# Designing a nanobody against replication factor A protein 3

Target, replication factor A protein 3 from Marasmiaceae: MDDKSPPVNSSMLPKFLGKKVRLTCKVINVNEQASRATVQASDGGDVVVQFYGDLEIKNTFIEVVGTVVDETTIKHEATINLGDELGM

Starting nanobody, numbered sequentially like the target: QVQLVESGGGLVQAGGSLRLSCAASGSISSLDRMGWYRQAPGKQRELVAVIKNNGKAYYADSVEGRSTISSDNAKNTVYLQLSSLKPEDTAVYYCNARLILGGRLADYYDYWGQGTQVTVSS

Co-folded model of the target and the binder:
Amino acid sequence: MDDKSPPVNSSMLPKFLGKKVRLTCKVINVNEQASRATVQASDGGDVVVQFYGDLEIKNTFIEVVGTVVDETTIKHEATINLGDELGM
Amino acid sequence: QVQLVESGGGLVQAGGSLRLSCAASGSISSLDRMGWYRQAPGKQRELVAVIKNNGKAYYADSVEGRSTISSDNAKNTVYLQLSSLKPEDTAVYYCNARLILGGRLADYYDYWGQGTQVTVSS
Repeated sequence: MDDKSPPVNSSMLPKFLGKKVRLTCKVINVNEQASRATVQASDGGDVVVQFYGDLEIKNTFIEVVGTVVDETTIKHEATINLGDELGM
Repeated sequence: QVQLVESGGGLVQAGGSLRLSCAASGSISSLDRMGWYRQAPGKQRELVAVIKNNGKAYYADSVEGRSTISSDNAKNTVYLQLSSLKPEDTAVYYCNARLILGGRLADYYDYWGQGTQVTVSS
């Protein structure tokens, strides 16, 4: 169990610089050429996910596990796919 | 097509202060933020501080409380005031400008200065 990856939203990222976090988000766009994705966090703010391989995205809604590298960016470590719709 | 001109580095005794400056010129209408990164020998480049175009500033834990980033929008210049300097602050300091060129946060381009050495002696 990885209790050292607290759940965050976009406004919390600056408080976690250099630390591992979990971000529940909606995938907005993947820029494969730059190896970056734009995702929208639960507070409505956009976050950049920097990746170095396969993001393993299969759904619109995901949880990203990664390390915060700047005020808007998480360096990807893992993806948990949550589905294409959250709620009704 | 962004040029960054850095100044203010040098040798300083522990407990001292330095003010780093970085002036941006060129095609900067898409500027999202400017900031400072540093790299010590054998380490990866790390964020020190950034200031967004709306004036909001963010700091790494290692310098929070000992640094202030500010901007002079009329001159497209950002400043990093470092105080209570420690030997572990010794690094090359790089100015960064990030421009968002598309409609998405991930569609950005980073410009970098050549770096200025800060050396803190004990």

All structures and binding changes here are predictions from a model's assessment of each variant's interface, not measurements.

## Step 1. What does A to I at position 106, in the binder's CDR3, do?

The mutation is computed to be favorable and becomes the running best. A106 lay against the target's R36 and V48, with a backbone hydrogen bond to R36. The larger isoleucine instead meets target strand residues I28, N29 and T38. Binder Y37 and R98 also gain hydrogen bonds to target D70 and T72, so the benefit may reflect a wider rearrangement.

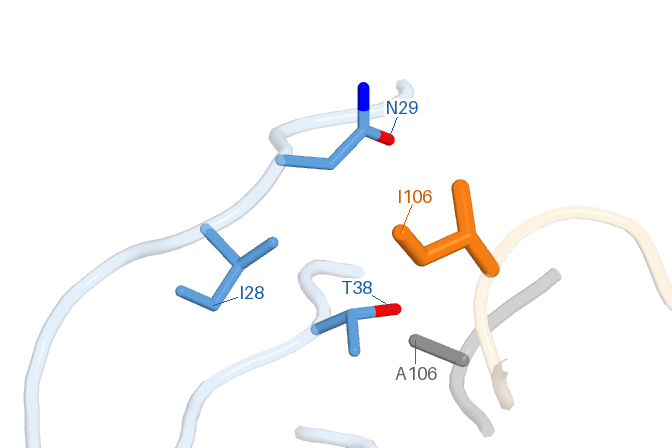
A to I at position 106 near target I28, N29 and T38, with the old binder overlaid on the new pose (old side chain gray, new orange, target blue). These views use one predicted model apiece and draw its polar contacts as dashes; the text follows the consensus of the predictions, so the two can differ.

## Step 2. What follows from G to R at position 103, R to Y at 104 and I to A at 106?

The modelled interaction gets stronger, and all these CDR3 mutations carry forward. Y104 gives up arginine's salt bridge to target D46 and covers I28, N29 and T38, where I106 sat. The restored A106 nestles against target R36, A37, T38 and V48, with backbone hydrogen bonds to R36 and T38. Position 103 has no lasting contact before or after. Tyrosine plausibly takes over isoleucine's role, though no mutation is isolated.

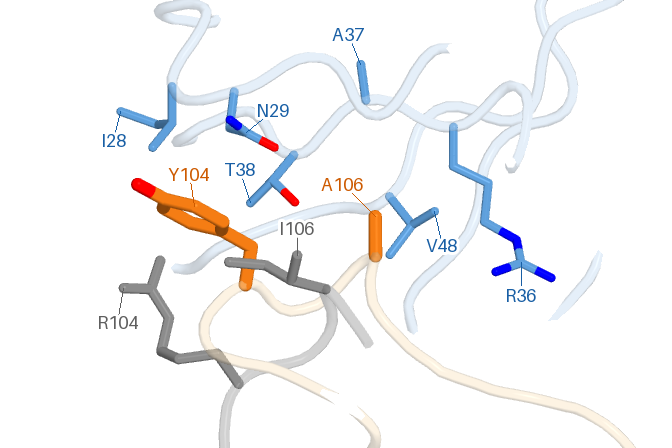
R to Y at position 104 and I to A at 106 near target I28, N29, R36 and T38, with the old binder overlaid on the new pose.

## Step 3. How do K to R at position 52 and L to I at 105 fare?

The prediction is essentially unchanged, so the running best stays. In CDR2, R52 forms a salt bridge with target E71, which lysine only grazed. In CDR3, I105 keeps leucine's contacts with target D46, V48 and T72 but trades V47 for T38. The effects may be small or may cancel.

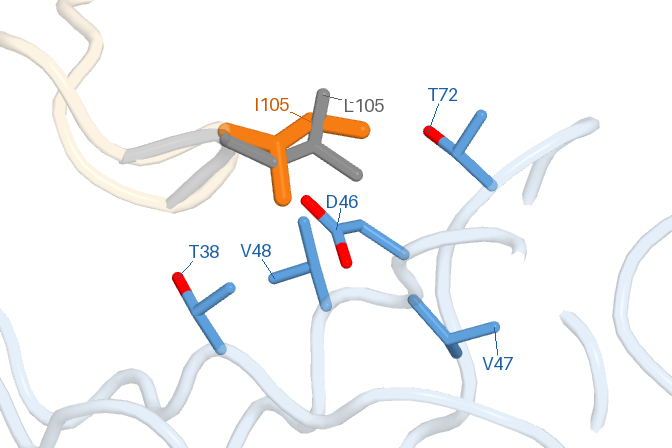
L to I at position 105 among target T38, D46, V47, V48 and T72.

## Step 4. What about A to T at position 106?

It comes out far behind in the prediction and is dropped. Threonine keeps alanine's close contacts and hydrogen-bonds to target N31, R36 and T38. However, binder Y104 loses target T38, and binder L105 loses V47 and T72. The branched side chain may unsettle its neighbors.

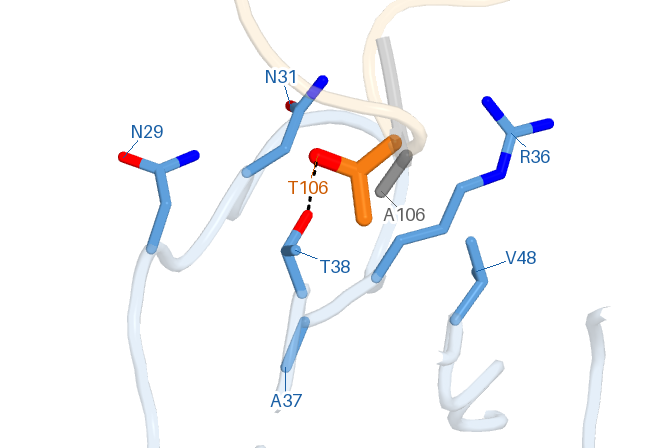
A to T at position 106 beside target N31, R36, T38 and V48.

## Step 5. What happens with R to Q at position 98?

The modelled interaction gets much weaker, and arginine stays. This CDR3 residue formed a salt bridge with target D70, which the shorter, neutral glutamine hardly reaches. As the only mutation, it suggests that this charge pair is an anchor.

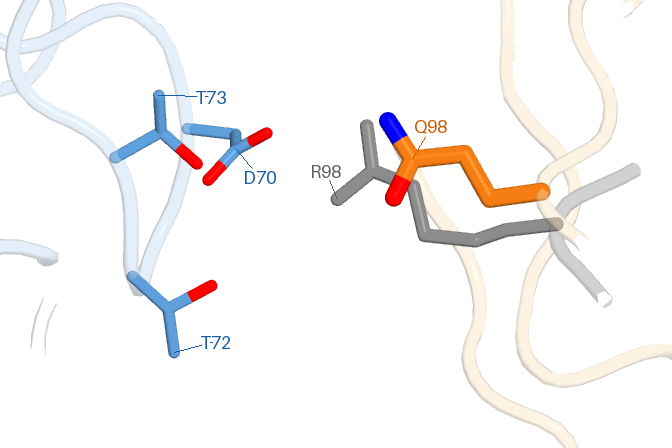
R to Q at position 98 near target D70, T72 and T73.

## Step 6. Does Y to F at position 58 change anything?

The variant comes out about level in the prediction and is not adopted. Either CDR2 ring rests against the target's helical P14 and loop residue E71, so the hydroxyl seems dispensable. Framework L47 loses touch with target L17 at no evident cost.

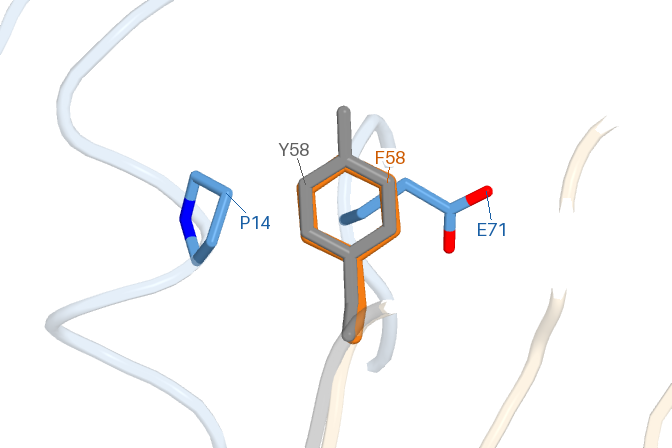
Y to F at position 58 beside target P14 and E71.

## Step 7. What comes of K to N at position 52, R to F at 98 and Y to F at 108?

The combination is computed to be strongly unfavorable and is discarded. The model cannot place the binder reliably, leaving the new contacts unknown. Phenylalanine cannot replace R98's salt bridge to target D70, and in CDR3 it lacks the hydroxyl of Y108, which hydrogen-bonded to target R36. K52 had little contact to lose. Given step 5, removing R98 could be explanation enough.

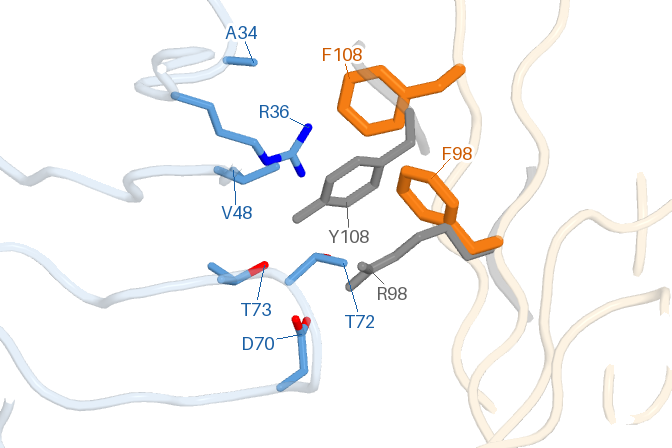
R to F at position 98 and Y to F at 108, overlaid on the earlier pose near target R36, V48 and D70.

## Step 8. How do A to Q at position 106 and Y to E at 108 compare?

They fall far behind in the prediction, and neither is kept. No dependable binding arrangement emerges. Both original residues lay against target R36 and V48. Glutamine may crowd this surface, while glutamate, though opposite in charge to R36, lacks tyrosine's broad ring.

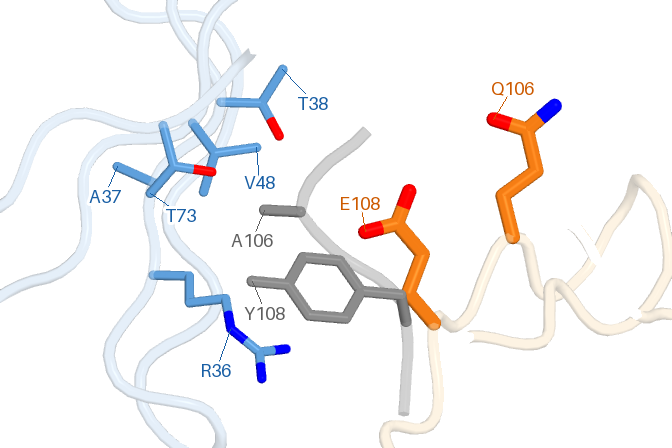
A to Q at position 106 and Y to E at 108, overlaid on the earlier pose near target R36, T38 and V48.

## Step 9. What do K to R at position 52 and L to E at 99 do?

This pair comes out ahead in the prediction and becomes the running best. R52 again turns a glancing contact with target E71 into a salt bridge. Position 99, in CDR3, holds no steady contact as either residue. Since R52 also appeared in step 3 without a net gain, the bridge cannot take sole credit, and E99 may act indirectly.

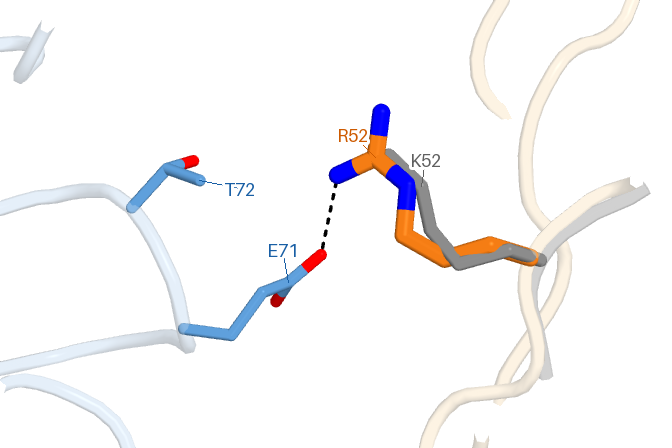
K to R at position 52 near target E71 and T72.

## Step 10. What is the effect of A to P at position 106 and Y to L at 108?

The modelled interaction weakens sharply, so both are rejected. The binder's placement becomes uncertain. Proline restricts the backbone and lacks an amide hydrogen, possibly disrupting A106's bonding to target R36 and T38. Leucine offers no hydrogen-bonding side chain for R36.

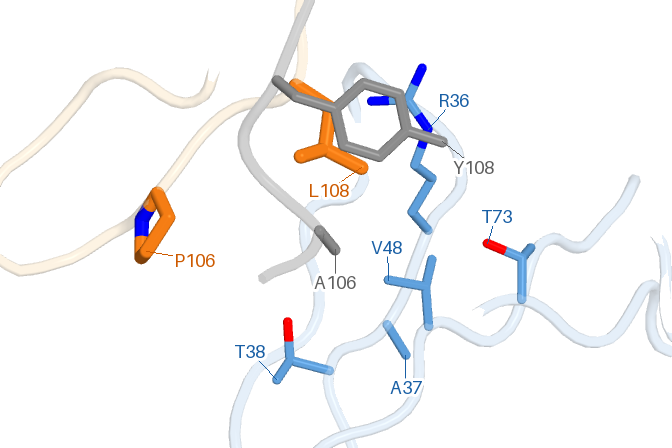
A to P at position 106 and Y to L at 108, overlaid on the earlier pose near target R36, T38 and V48.

## Step 11. How does D to T at position 107 fare?

It is computed to be unfavorable, and aspartate remains. Either CDR3 residue hydrogen-bonds to target N31, but binder Y104 now loses T38. Threonine's branching or lack of charge may alter the loop, though the contacts give no clear explanation.

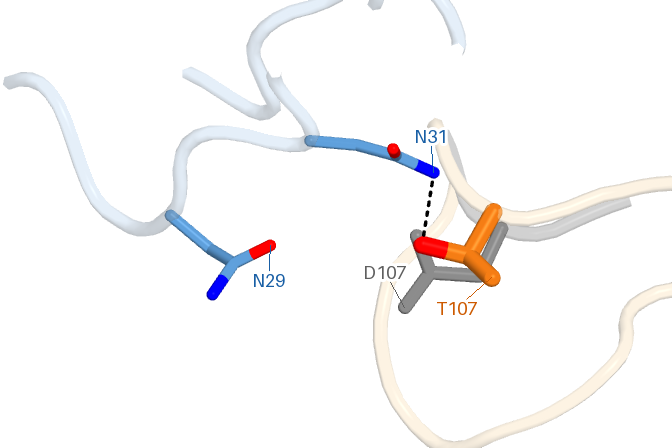
D to T at position 107 near target N29 and N31.

## Step 12. What follows from R to K at position 52, L to P at 105 and Y to E at 109?

The variant trails the running best in the prediction and is set aside. K52 retains the salt bridge to target E71, and CDR3 position 109 has no stable contact either way. P105 touches target T38 and D46 but loses V47, V48 and T72, while binder Y104 loses T38. Reduced hydrophobic contact is a plausible cause.

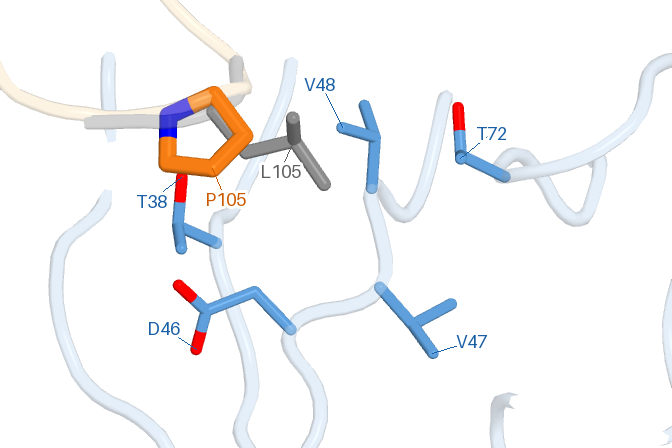
L to P at position 105 among target T38, D46, V47, V48 and T72.

## Step 13. What about R to L at position 98, L to M at 105 and Y to F at 108?

Together they are computed to be very unfavorable, and none is retained. The model finds no trustworthy pose. The charge facing target D70 is gone, as is the hydroxyl near R36. Methionine might suit leucine's site by target V47 and V48, but cannot be judged here.

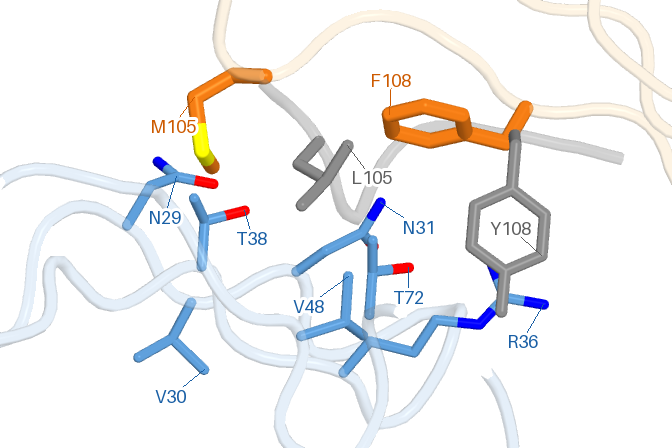
L to M at position 105 and Y to F at 108, overlaid on the earlier pose near target R36, T38, V48 and T72.

## Step 14. What do R to H at position 52 and A to W at 106 bring?

The modelled interaction gets weaker, leaving the running best in place. H52 makes a hydrogen bond to target E71 instead of a salt bridge. W106 keeps alanine's backbone bonds, hydrogen-bonds to target N29 and spreads over N31 and A34. Meanwhile, binder L47, Y104 and D107 lose L17, T38 and N31, respectively. Tryptophan evidently fits, but perhaps at its neighbors' expense.

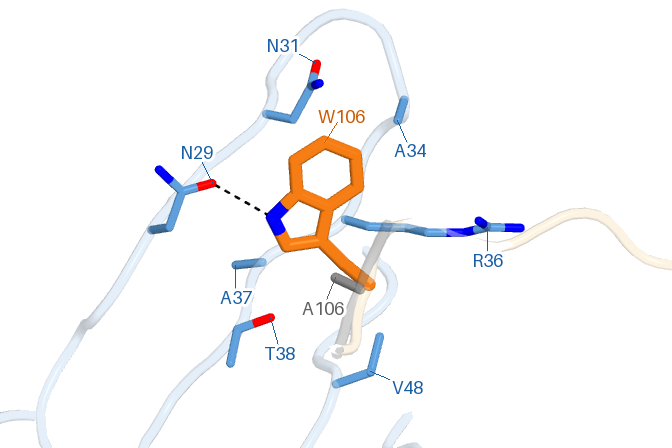
A to W at position 106 among target N29, N31, A34, R36 and T38.

## Step 15. How do Y to L at position 59, R to K at 98 and L to T at 105 fare?

They come out far behind in the prediction and are dropped. CDR2 position 59 loses a faint contact with target L17, K98 scarcely reaches D70, and T105 retains only D46. Binder R33 and D61 also lose salt bridges to target D70 and K19. Positive charge alone may not suffice at 98, although the other mutations cloud the comparison.

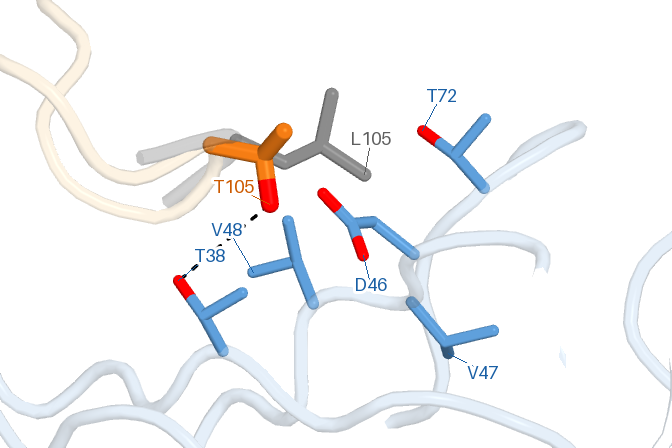
L to T at position 105 near target D46, V47, V48 and T72.

## Step 16. What happens with Y to V at position 108?

The mutation is computed to be unfavorable, so tyrosine stays. Valine preserves the backbone hydrogen bond to target R36 but loses tyrosine's side-chain interactions with it. Binder A106 also sits less closely against T38. A new hydrogen bond from binder Q44 to target K75 apparently cannot compensate.

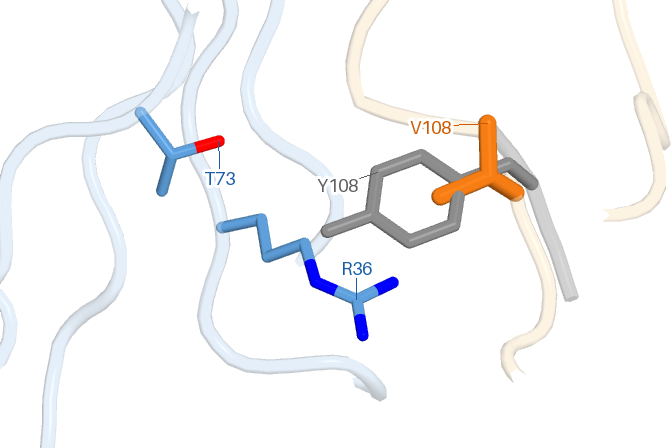
Y to V at position 108 near target R36 and T73.

## Step 17. What comes of R to Y at position 33, R to Y at 52 and Y to H at 104?

The modelled interaction becomes far weaker, and the variant is discarded. Its docking is too uncertain to show contacts. Neutral tyrosines cannot reproduce the salt bridges from CDR1's R33 to target D70 and E71, or from R52 to E71. Histidine also offers a smaller ring for I28, N29 and T38. Any of these could contribute.

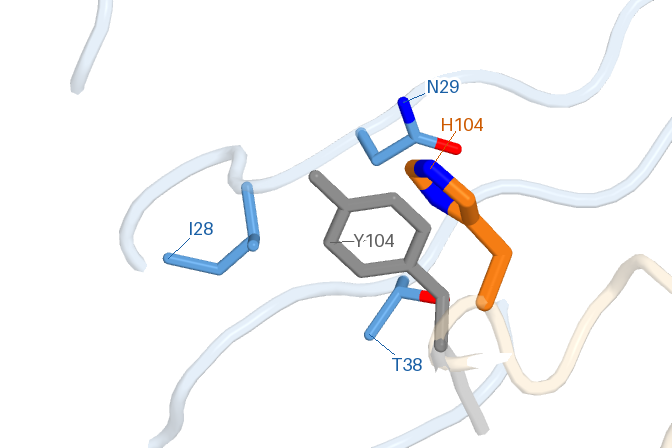
Y to H at position 104, overlaid on the earlier pose near target I28, N29 and T38.

## Step 18. What do R to H at position 33 and R to Y at 98 do?

The prediction puts them far behind, and both arginines remain. The binder has no reliable placement. Mostly neutral histidine and uncharged tyrosine replace the salt-bridge partners of target D70, probably leaving this acidic site poorly matched.

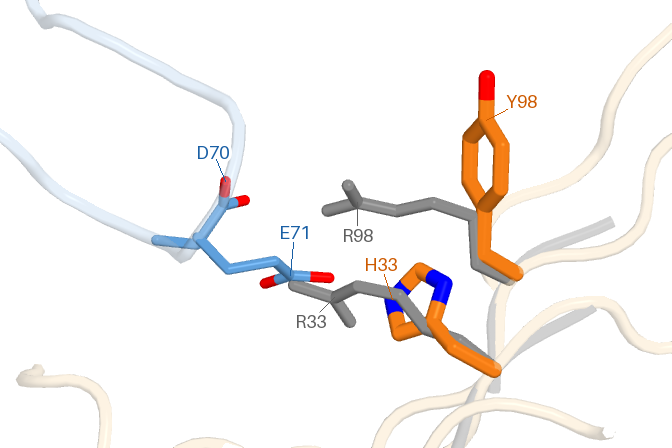
R to H at position 33 and R to Y at 98, overlaid on the earlier pose near target D70 and E71.

## The best design

The design from step 9 is best overall, with a confidently modelled interface and predicted binding far ahead of the start. It carries K to R at position 52, L to E at 99, G to R at 103 and R to Y at 104.

Final sequence: QVQLVESGGGLVQAGGSLRLSCAASGSISSLDRMGWYRQAPGKQRELVAVIRNNGKAYYADSVEGRSTISSDNAKNTVYLQLSSLKPEDTAVYYCNAREILGRYLADYYDYWGQGTQVTVSS

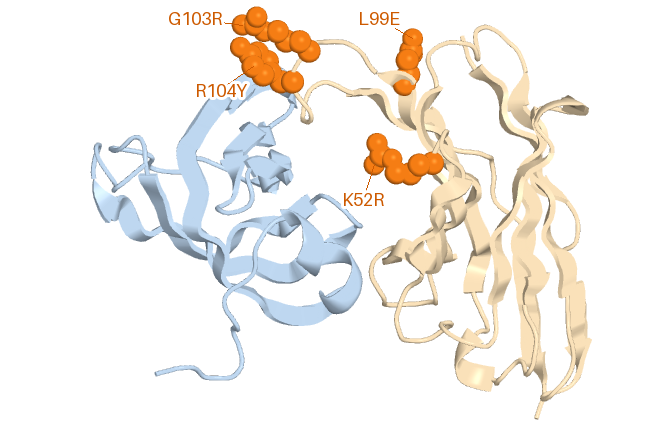
The final complex, with the target pale blue, the binder pale orange and side chains that differ from the start as orange spheres.

## What this target wants

The predictions favor arginines at binder positions 33, 52 and 98, facing the target's acidic D70 and E71. The evidence is clearest for R98. An aromatic ring at 58, tyrosine or phenylalanine, covers target P14 and E71, while framework L47 meets L17 and D70, and D61 pairs with K19.

Along the target's strands, the predictions favor a closely fitted CDR3: Y104 over I28, N29 and T38, a sizeable aliphatic residue at 105 by V48, A106 with backbone bonds to R36 and T38, D107 at N31, and Y108 against R36.

They argue against replacing R98, shortening the side chains at 105 or 108, and putting threonine at 106 or 107. Isoleucine at 106 helps the starting design in the model, but with Y104 present, every tested variant that replaces A106 falls behind. New contacts at one position are best weighed against what its neighbors lose.